Interviewer: What is the target, and where is the site?

Designer: It is a bacterial Dabb family protein, or possibly one domain of it. The site spans two helical stretches and their adjoining loops, and the binder is an antibody Fv. Every structure and change in binding described here is a prediction, not a measurement.

Interviewer: Here is the target sequence: MVYHIVMWNFLDSMTEEEKKSAGSRIKEELMAVKEQVKGAISIEVILSPLSSSNMEMALMSSFENEKALKQYQEHPAHLKAADYIRKVTCSRACMDYEI

And the starting binder: VH: EVQLLESGGGLVQPGGSLRLSCAASGFTFDIIYMAWVRQAPGKGLEWVSRILLAVDFSHYADSVKGRFTISRDNSKNTLYLQMNSLRAEDTAVYYCAGRVRDLDDDDPRGLGNILDHWGQGTLVTVSS VL: DIQMTQSPSSLSASVGDRVTITCRASQSISSYLAWYQQKPGKAPKLLIYKASTLQTGVPSRFSGSGSGTEFSLTISGLQPDDFATYYCQQGYKLPLTFGQGTKVEIK

Predicted starting complex, target first:
């Protein structure tokens, strides 16, 4: 099983309303890609971090294997979502691991 | 290089309406947000409105809320400012301004709402 | 709203002089401060952002400092091209607000 964890901050020029709107759209788009890719086990977008956090948004996901993760990442719908995410976020950090 | 060009200024009577345009042109840069800033004759700069392009959210100065509307054309990099119920105190040069994400800017933290690109301005005169 | 107060409102100086313009915010804005230069009949030009970072192409005789509520712009070795009006601007929160401007004139 392969785990894919990504964290971001929103641009610091954005208001709280703008962040909420962007986060909801990102969640919707990433969840929609799950329905189009086999081997995606779980996808969860975290938009309400606790106050001890230094990151504002996270993707918590798991896949059957690395091939499934690659198919998810390369899917046209995911590429479109990633392009949108890049426009409203910064400080991207990613960890992929296998158990 | 991004270039901004305003148009649509002119003379209008109090209570009238006017629409300003700002055409953005250039290559290789992503515009993050665009804004209108005005300057009354012999006065300082006053922020009027900003739109965050990716989320299509608009914000306005209290002095123009309910009278001015910022919008954009999705098919072109063109920003509009619809100005209704104009008053003499709206007389100013109106600048289009914005922020462009630099390809070399890996971590834009600490920048906030800066305006790194400016047009040359268009004059709006509200007088009877 | 965050009020920005510049001082002085104007100054006269000679080529080669060192001049300092100050800007005070009514509440902390961390380092979200920009400085703009404006010449008559022209649009403002960004000089400094993040309180102290020079925009690309701005001469090194310009420098900025400060954080929180107190900020300054310094021009070391004033040149003829530097006679202009300077504005500070907080980018911390909407509404964006500017100082009233400081006109730098040749003596």
């Amino acid at each position: 099983m392969v785990y894919h964890i990504v964290m971001w901050n929103f641009l610091d020029s954005m208001t709280e309303e703008e962040k909420k709107s962007a986060g909801s759209r990102i969640k919707e788009e990433l969840m929609a890609v799950k329905e189009q890719v086999k081997g995606a086990i779980s996808i969860e977008v975290i938009l309400s971090p606790l106050s001890s956090s230094n990151m504002e948004m996270a993707l918590m996901s798991s896949f059957e294997n690395e091939k499934a993760l690659k198919q998810y990442q390369e899917h046209p719908a995911h590429l479109k979502a990633a392009d949108y995410i890049r426009k409203v976020t910064c400080s991207r950090a990613c960890m992929d691991y296998e158990i | 290089e991004v270039q901004l060009l305003e148009s649509g200024g002119g003379l209008v009577q109090p209570g009238g309406s006017l629409r300003l345009s700002c055409a953005a042109s250039g290559f290789t840069f992503d515009i993050i947000y665009m804004a209108w800033v005005r300057q009354a004759p012999g006065k300082g700069l006053e922020w009027v409105s900003r739109i965050l392009l990716a989320v299509d959210f608009s914000h306005y100065a209290d002095s123009v809320k309910g009278r001015f509307t910022i919008s954009r054309d999705n098919s072109k990099n063109t920003l509009y400012l619809q100005m209704n119920s104009l008053r003499a105190e709206d007389t100013a040069v109106y600048y289009c301004a914005g922020r462009v994400r630099d390809l070399d800017d890996d971590d834009p933290r600490g920048l906030g709402n800066i305006l790194d690109h400016w047009g040359q301005g268009t004059l709006v005169t509200v007088s009877s | 709203d965050i009020q920005m107060t510049q001082s002085p409102s104007s100054l006269s100086a000679s080529v080669g002089d060192r001049v300092t313009i100050t800007c005070r915010a009514s509440q902390s804005i961390s380092s979200y401060l920009a400085w703009y230069q404006q010449k008559p009949g022209k649009a403002p030009k960004l000089l400094i952002y993040k309180a102290s970072t020079l925009q690309t192409g701005v001469p090194s005789r310009f420098s900025g400092s400060g954080s929180g509520t107190e900020f300054s712009l310094t021009i070391s070795g004033l040149q003829p091209d530097d006679f202009a009006t300077y504005y500070c601007q907080q980018g911390y929160k909407l509404p964006l607000t500017f100082g009233q401007g400081t006109k730098v004139e040749i003596k």

How do they meet?

Designer: H: and L: mark the heavy and light chains, each numbered sequentially, and unprefixed residues are the target's. CDR-H2 faces the helix carrying Glu17, Glu18 and Ser21. CDR-H3 reaches Arg86, Cys90 and the loop from Leu11 to Thr15, which CDR-H1 and the light chain also touch. Each step is compared with the baseline, the best design so far.

Interviewer: True or false: H:L52N would boost predicted affinity.

Designer: True, it goes up, and this becomes the baseline. In CDR-H2, H:Leu52 rests against Met14 and Glu18. Asparagine gives up Met14 but hydrogen-bonds to Glu18, and an amide plausibly suits that carboxylate better than a hydrocarbon does. The H:Ala54 backbone also gains a hydrogen bond to Tyr84.

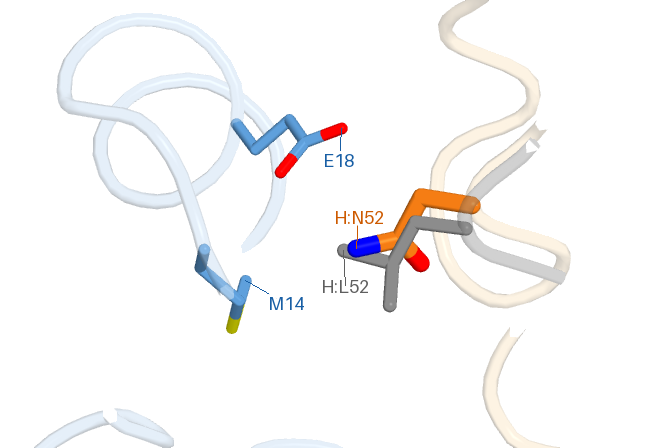
H:L52N beside Met14 and Glu18, with the old side chain gray, the new one orange and target residues blue. Here and below, any dashes link polar atoms that lie close in one sampled model; the text follows the consensus of the predictions, so the two can differ.

Interviewer: Describe the predicted binding consequence of H:G112A.

Designer: Decline, so the baseline stays. H:Gly112 in CDR-H3 only grazes Asp12 and Ser13 in this model, while alanine presses on Asp12. CDR-H2 gains contacts with Lys87 and Tyr84, but the hydrogen bonds from H:Asn52 and H:Ala54 disappear. Even a methyl group may shift how the antibody sits.

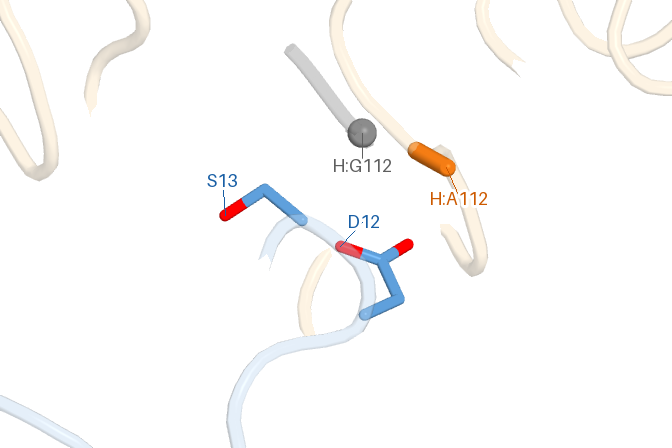
H:G112A with Asp12 and Ser13.

Interviewer: Quick sanity check on H:F57Y+H:R109I: gain, loss, or wash?

Designer: A predicted loss, and the pair is dropped. In CDR-H2, tyrosine keeps the phenylalanine's contacts with Glu17 and Glu18 but loses Ser21. In CDR-H3, H:Arg109 lies against Cys90, whereas isoleucine merely brushes Asp12. H:Asp107 also leaves Ser91. Either mutation could be responsible.

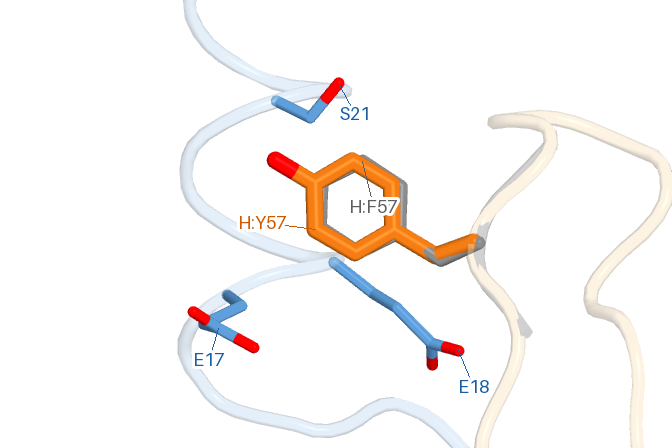
H:F57Y with Glu17, Glu18 and Ser21.

Interviewer: Is H:N52V likely to harm binding?

Designer: Yes, likely harmful, so asparagine stays. Valine still touches Glu18 but cannot hydrogen-bond to it, and the H:Asp107 contact with Ser91 goes too. With both leucine and valine behind asparagine, this position appears to favor a polar partner for Glu18.

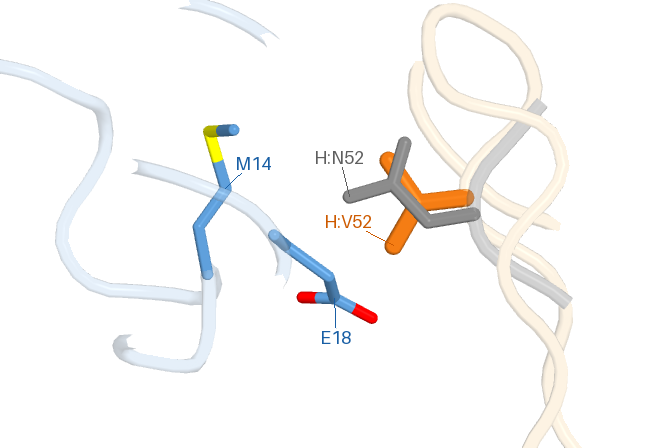
H:N52V with Met14 and Glu18.

Interviewer: True or false: H:I32M+H:G112Q would raise predicted affinity.

Designer: False; it falls sharply, and neither is kept. In the baseline, H:Ile32 in CDR-H1 sits against Leu11, and H:Gly112 lies close to Asp12 and Ser13. The variant cannot be placed reliably on the target, so there are no new contacts to interpret and no way to divide the blame.

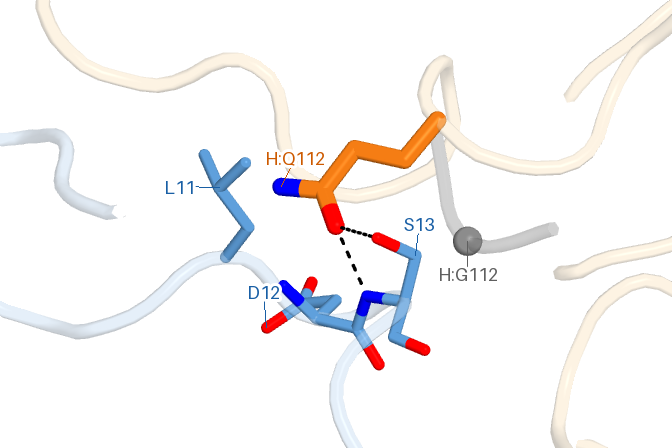
H:G112Q with Leu11, Asp12 and Ser13.

Interviewer: What is predicted for H:Y33F+H:F57I?

Designer: Improvement, and both join the baseline. In CDR-H1, H:Phe33 lies on Ser13 as the tyrosine does, so the hydroxyl seems dispensable. H:Ile57 keeps Glu17 and Glu18 but loses Ser21, and H:Asp107 lets go of Ser91. These contacts don't explain the gain, and neither mutation can take sole credit.

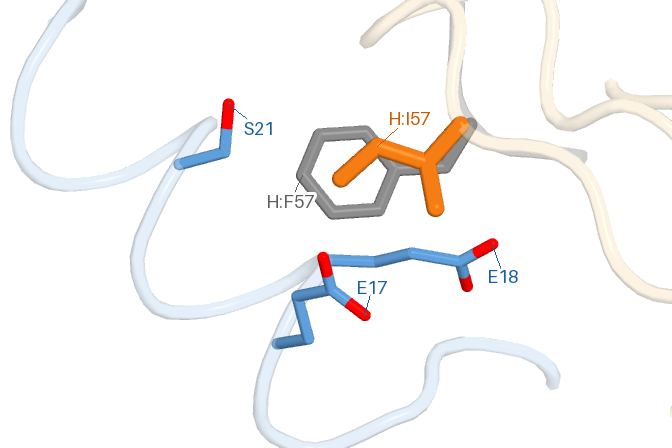
H:F57I with Glu17, Glu18 and Ser21.

Interviewer: Gain, loss, or wash for L:Y32W?

Designer: A predicted loss, so tyrosine stays. L:Tyr32 in CDR-L1 both leans on Asp12 and hydrogen-bonds to it. Tryptophan keeps the contact without the bond. Its larger ring may fit poorly here, though this step alone cannot separate bulk from bonding.

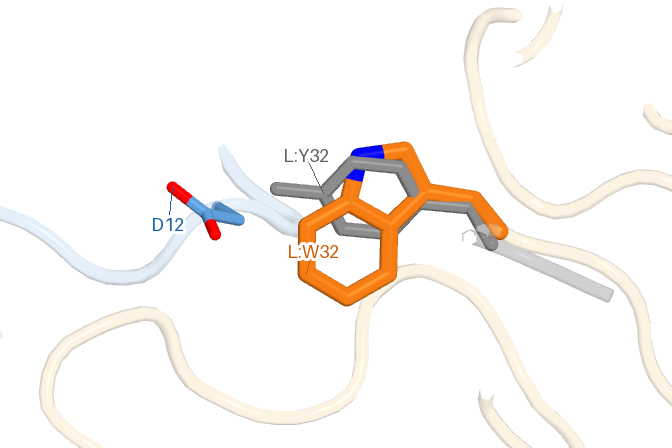
L:Y32W with Asp12.

Interviewer: Would you expect H:I57D to hurt binding?

Designer: Yes, severely, and it is discarded. H:Ile57 rests on Glu17 and Glu18, while the aspartate variant yields no trustworthy arrangement of the complex. A likely reason is repulsion, since it brings a negative charge up to an already acidic patch.

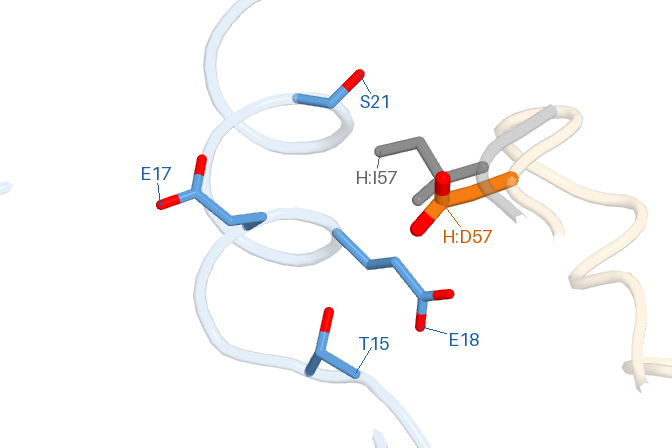
H:I57D with Thr15, Glu17, Glu18 and Ser21.

Interviewer: True or false: H:A54D would strengthen predicted binding.

Designer: False; it stays about level, so alanine remains. This CDR-H2 position bonds to Tyr84 through its backbone, which aspartate preserves while adding contact with Val88. H:His59 picks up Thr15 and H:Arg101 bonds to the Lys87 backbone, but H:Val55 loses Ser21. Extra contacts need not add up to a gain.

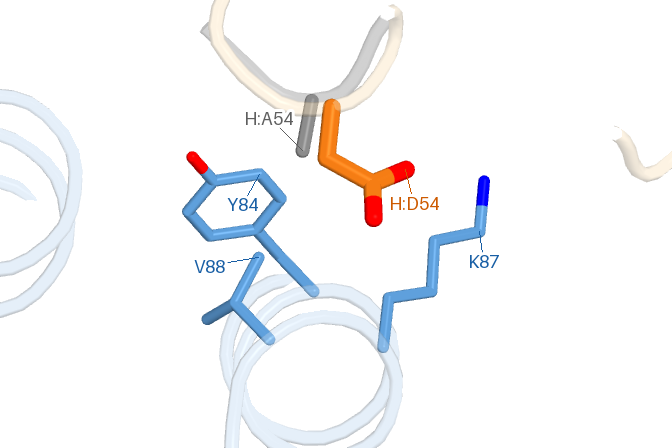
H:A54D with Tyr84, Lys87 and Val88.

Interviewer: A verdict on the predicted effect of L:Y32F?

Designer: Negligible, and the baseline holds. Phenylalanine stays against Asp12 but lacks the hydroxyl that bonds to it. That bond therefore seems to contribute little, which points to size or shape as tryptophan's problem.

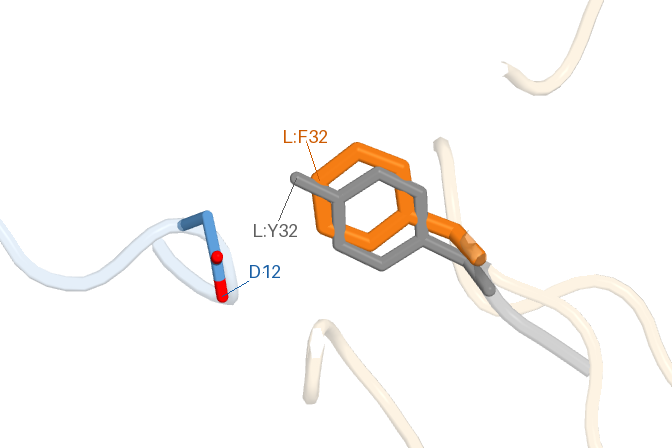
L:Y32F with Asp12.

Interviewer: And L:Y32N: gain, loss, or wash?

Designer: A predicted wash, so tyrosine is retained. Asparagine gives up the hydrogen bond and hardly reaches Asp12. Apparently even the ring is optional here.

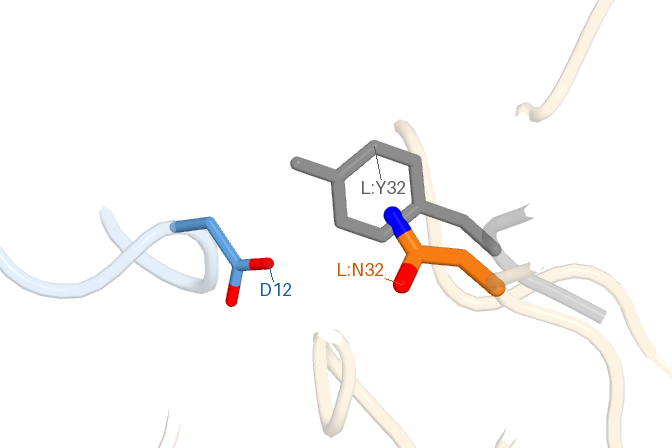
L:Y32N with Asp12.

Interviewer: Is H:P108Y+H:G112V likely to be harmful?

Designer: Yes, predicted binding drops steeply, and both are left behind. In CDR-H3, H:Pro108 sits against Cys90, which tyrosine scarcely touches. H:Gly112, whose backbone bonds to Asp12 in this baseline, becomes a valine that contacts Ser13 instead. Proline's rigidity and glycine's freedom could each matter to the loop's shape, but their effects aren't separated.

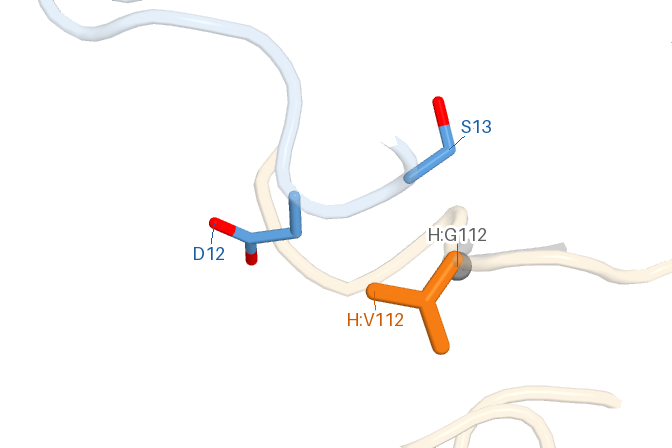
H:G112V with Asp12 and Ser13.

Interviewer: True or false: H:R50S would improve predicted affinity.

Designer: False; it goes far down, so arginine stays. H:Arg50 in CDR-H2 forms a salt bridge with Glu18 and a hydrogen bond to the Ser13 backbone. Serine, short and uncharged, makes no lasting contact. H:Ile32 also loses Leu11 and H:Phe33 loses Ser13, suggesting that the arginine anchors its neighbors too.

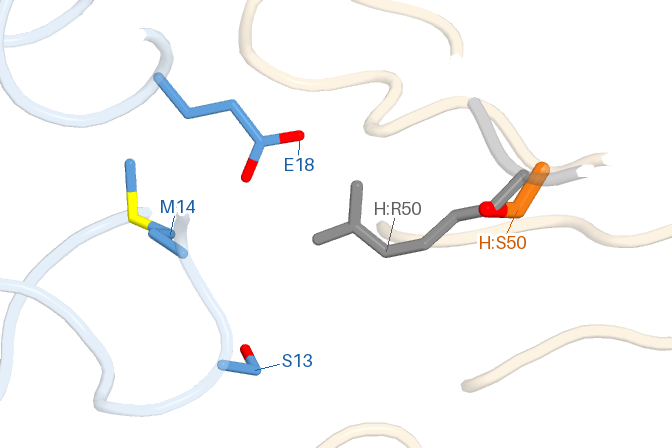
H:R50S with Ser13, Met14 and Glu18.

Interviewer: Sum up the prediction for H:L103P.

Designer: Improvement, and it enters the baseline. H:Leu103 in CDR-H3 has no consistent contact with the target, whereas the proline's backbone hydrogen-bonds to Arg86. H:Asp107 also bonds to the side chain and backbone of Ser91. Proline restricts backbone motion, so it may hold the loop in a shape suited to this surface.

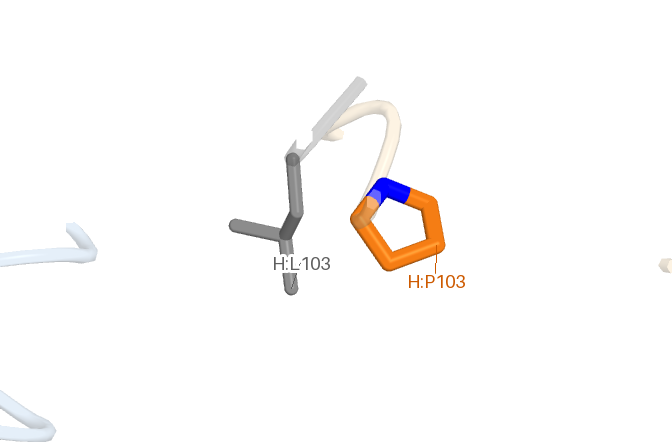
H:L103P, with no target residue near enough to be drawn.

Interviewer: How about H:I32F: gain, loss, or wash?

Designer: A large predicted loss, so isoleucine stays. The contact between H:Ile32 and Leu11 goes, and phenylalanine finds no stable replacement. H:Arg101 also loses its packing and backbone hydrogen bond with Arg86, although that separates like charges. The bulky ring may disturb the nearby CDR-H3.

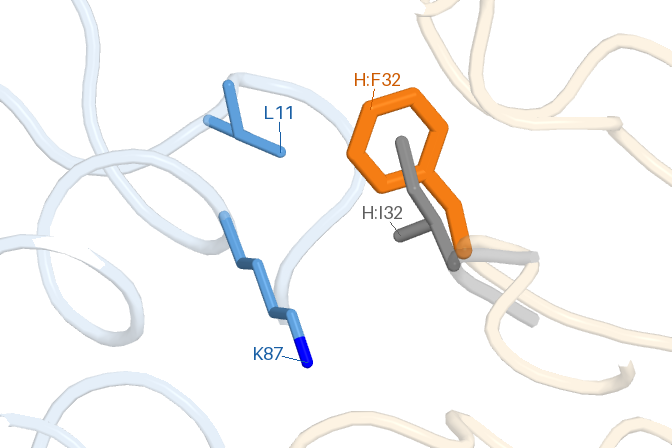
H:I32F with Leu11 and Lys87.

Interviewer: Which design comes out best overall?

Designer: The one carrying H:Y33F+H:L52N+H:F57I+H:L103P. It is predicted to bind far better than the start, with a confidently modelled interface.

Its sequence is: VH: EVQLLESGGGLVQPGGSLRLSCAASGFTFDIIFMAWVRQAPGKGLEWVSRINLAVDISHYADSVKGRFTISRDNSKNTLYLQMNSLRAEDTAVYYCAGRVRDPDDDDPRGLGNILDHWGQGTLVTVSS VL: DIQMTQSPSSLSASVGDRVTITCRASQSISSYLAWYQQKPGKAPKLLIYKASTLQTGVPSRFSGSGSGTEFSLTISGLQPDDFATYYCQQGYKLPLTFGQGTKVEIK

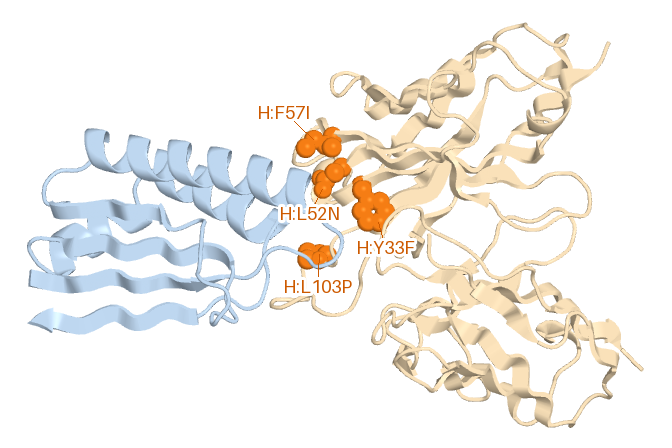
The whole final complex, with the target pale blue, the binder pale orange and side chains that differ from the start as orange spheres.

Interviewer: So what does this target want from a binder?

Designer: At Glu18, the predictions favor a long positive side chain, H:Arg50, alongside a hydrogen-bond donor, H:Asn52. Along the loop, they favor a compact hydrophobic H:Ile32 against Leu11, and glycine at heavy position 112, whose backbone meets Asp12. H:Phe33 on Ser13 and H:Ile57 on Glu17 and Glu18 are favored as a pair. In CDR-H3 they favor H:Pro103, in a loop that engages Arg86, Cys90 and Ser91.

Light position 32 tolerates phenylalanine or asparagine, and heavy position 54 tolerates aspartate. The predictions argue against negative charge at heavy position 57, hydrocarbon side chains at 52, trading away the arginine at 50, and oversized rings at position 32 of either chain. Every variant replacing H:Gly112 also fares worse, though only alanine is tested alone.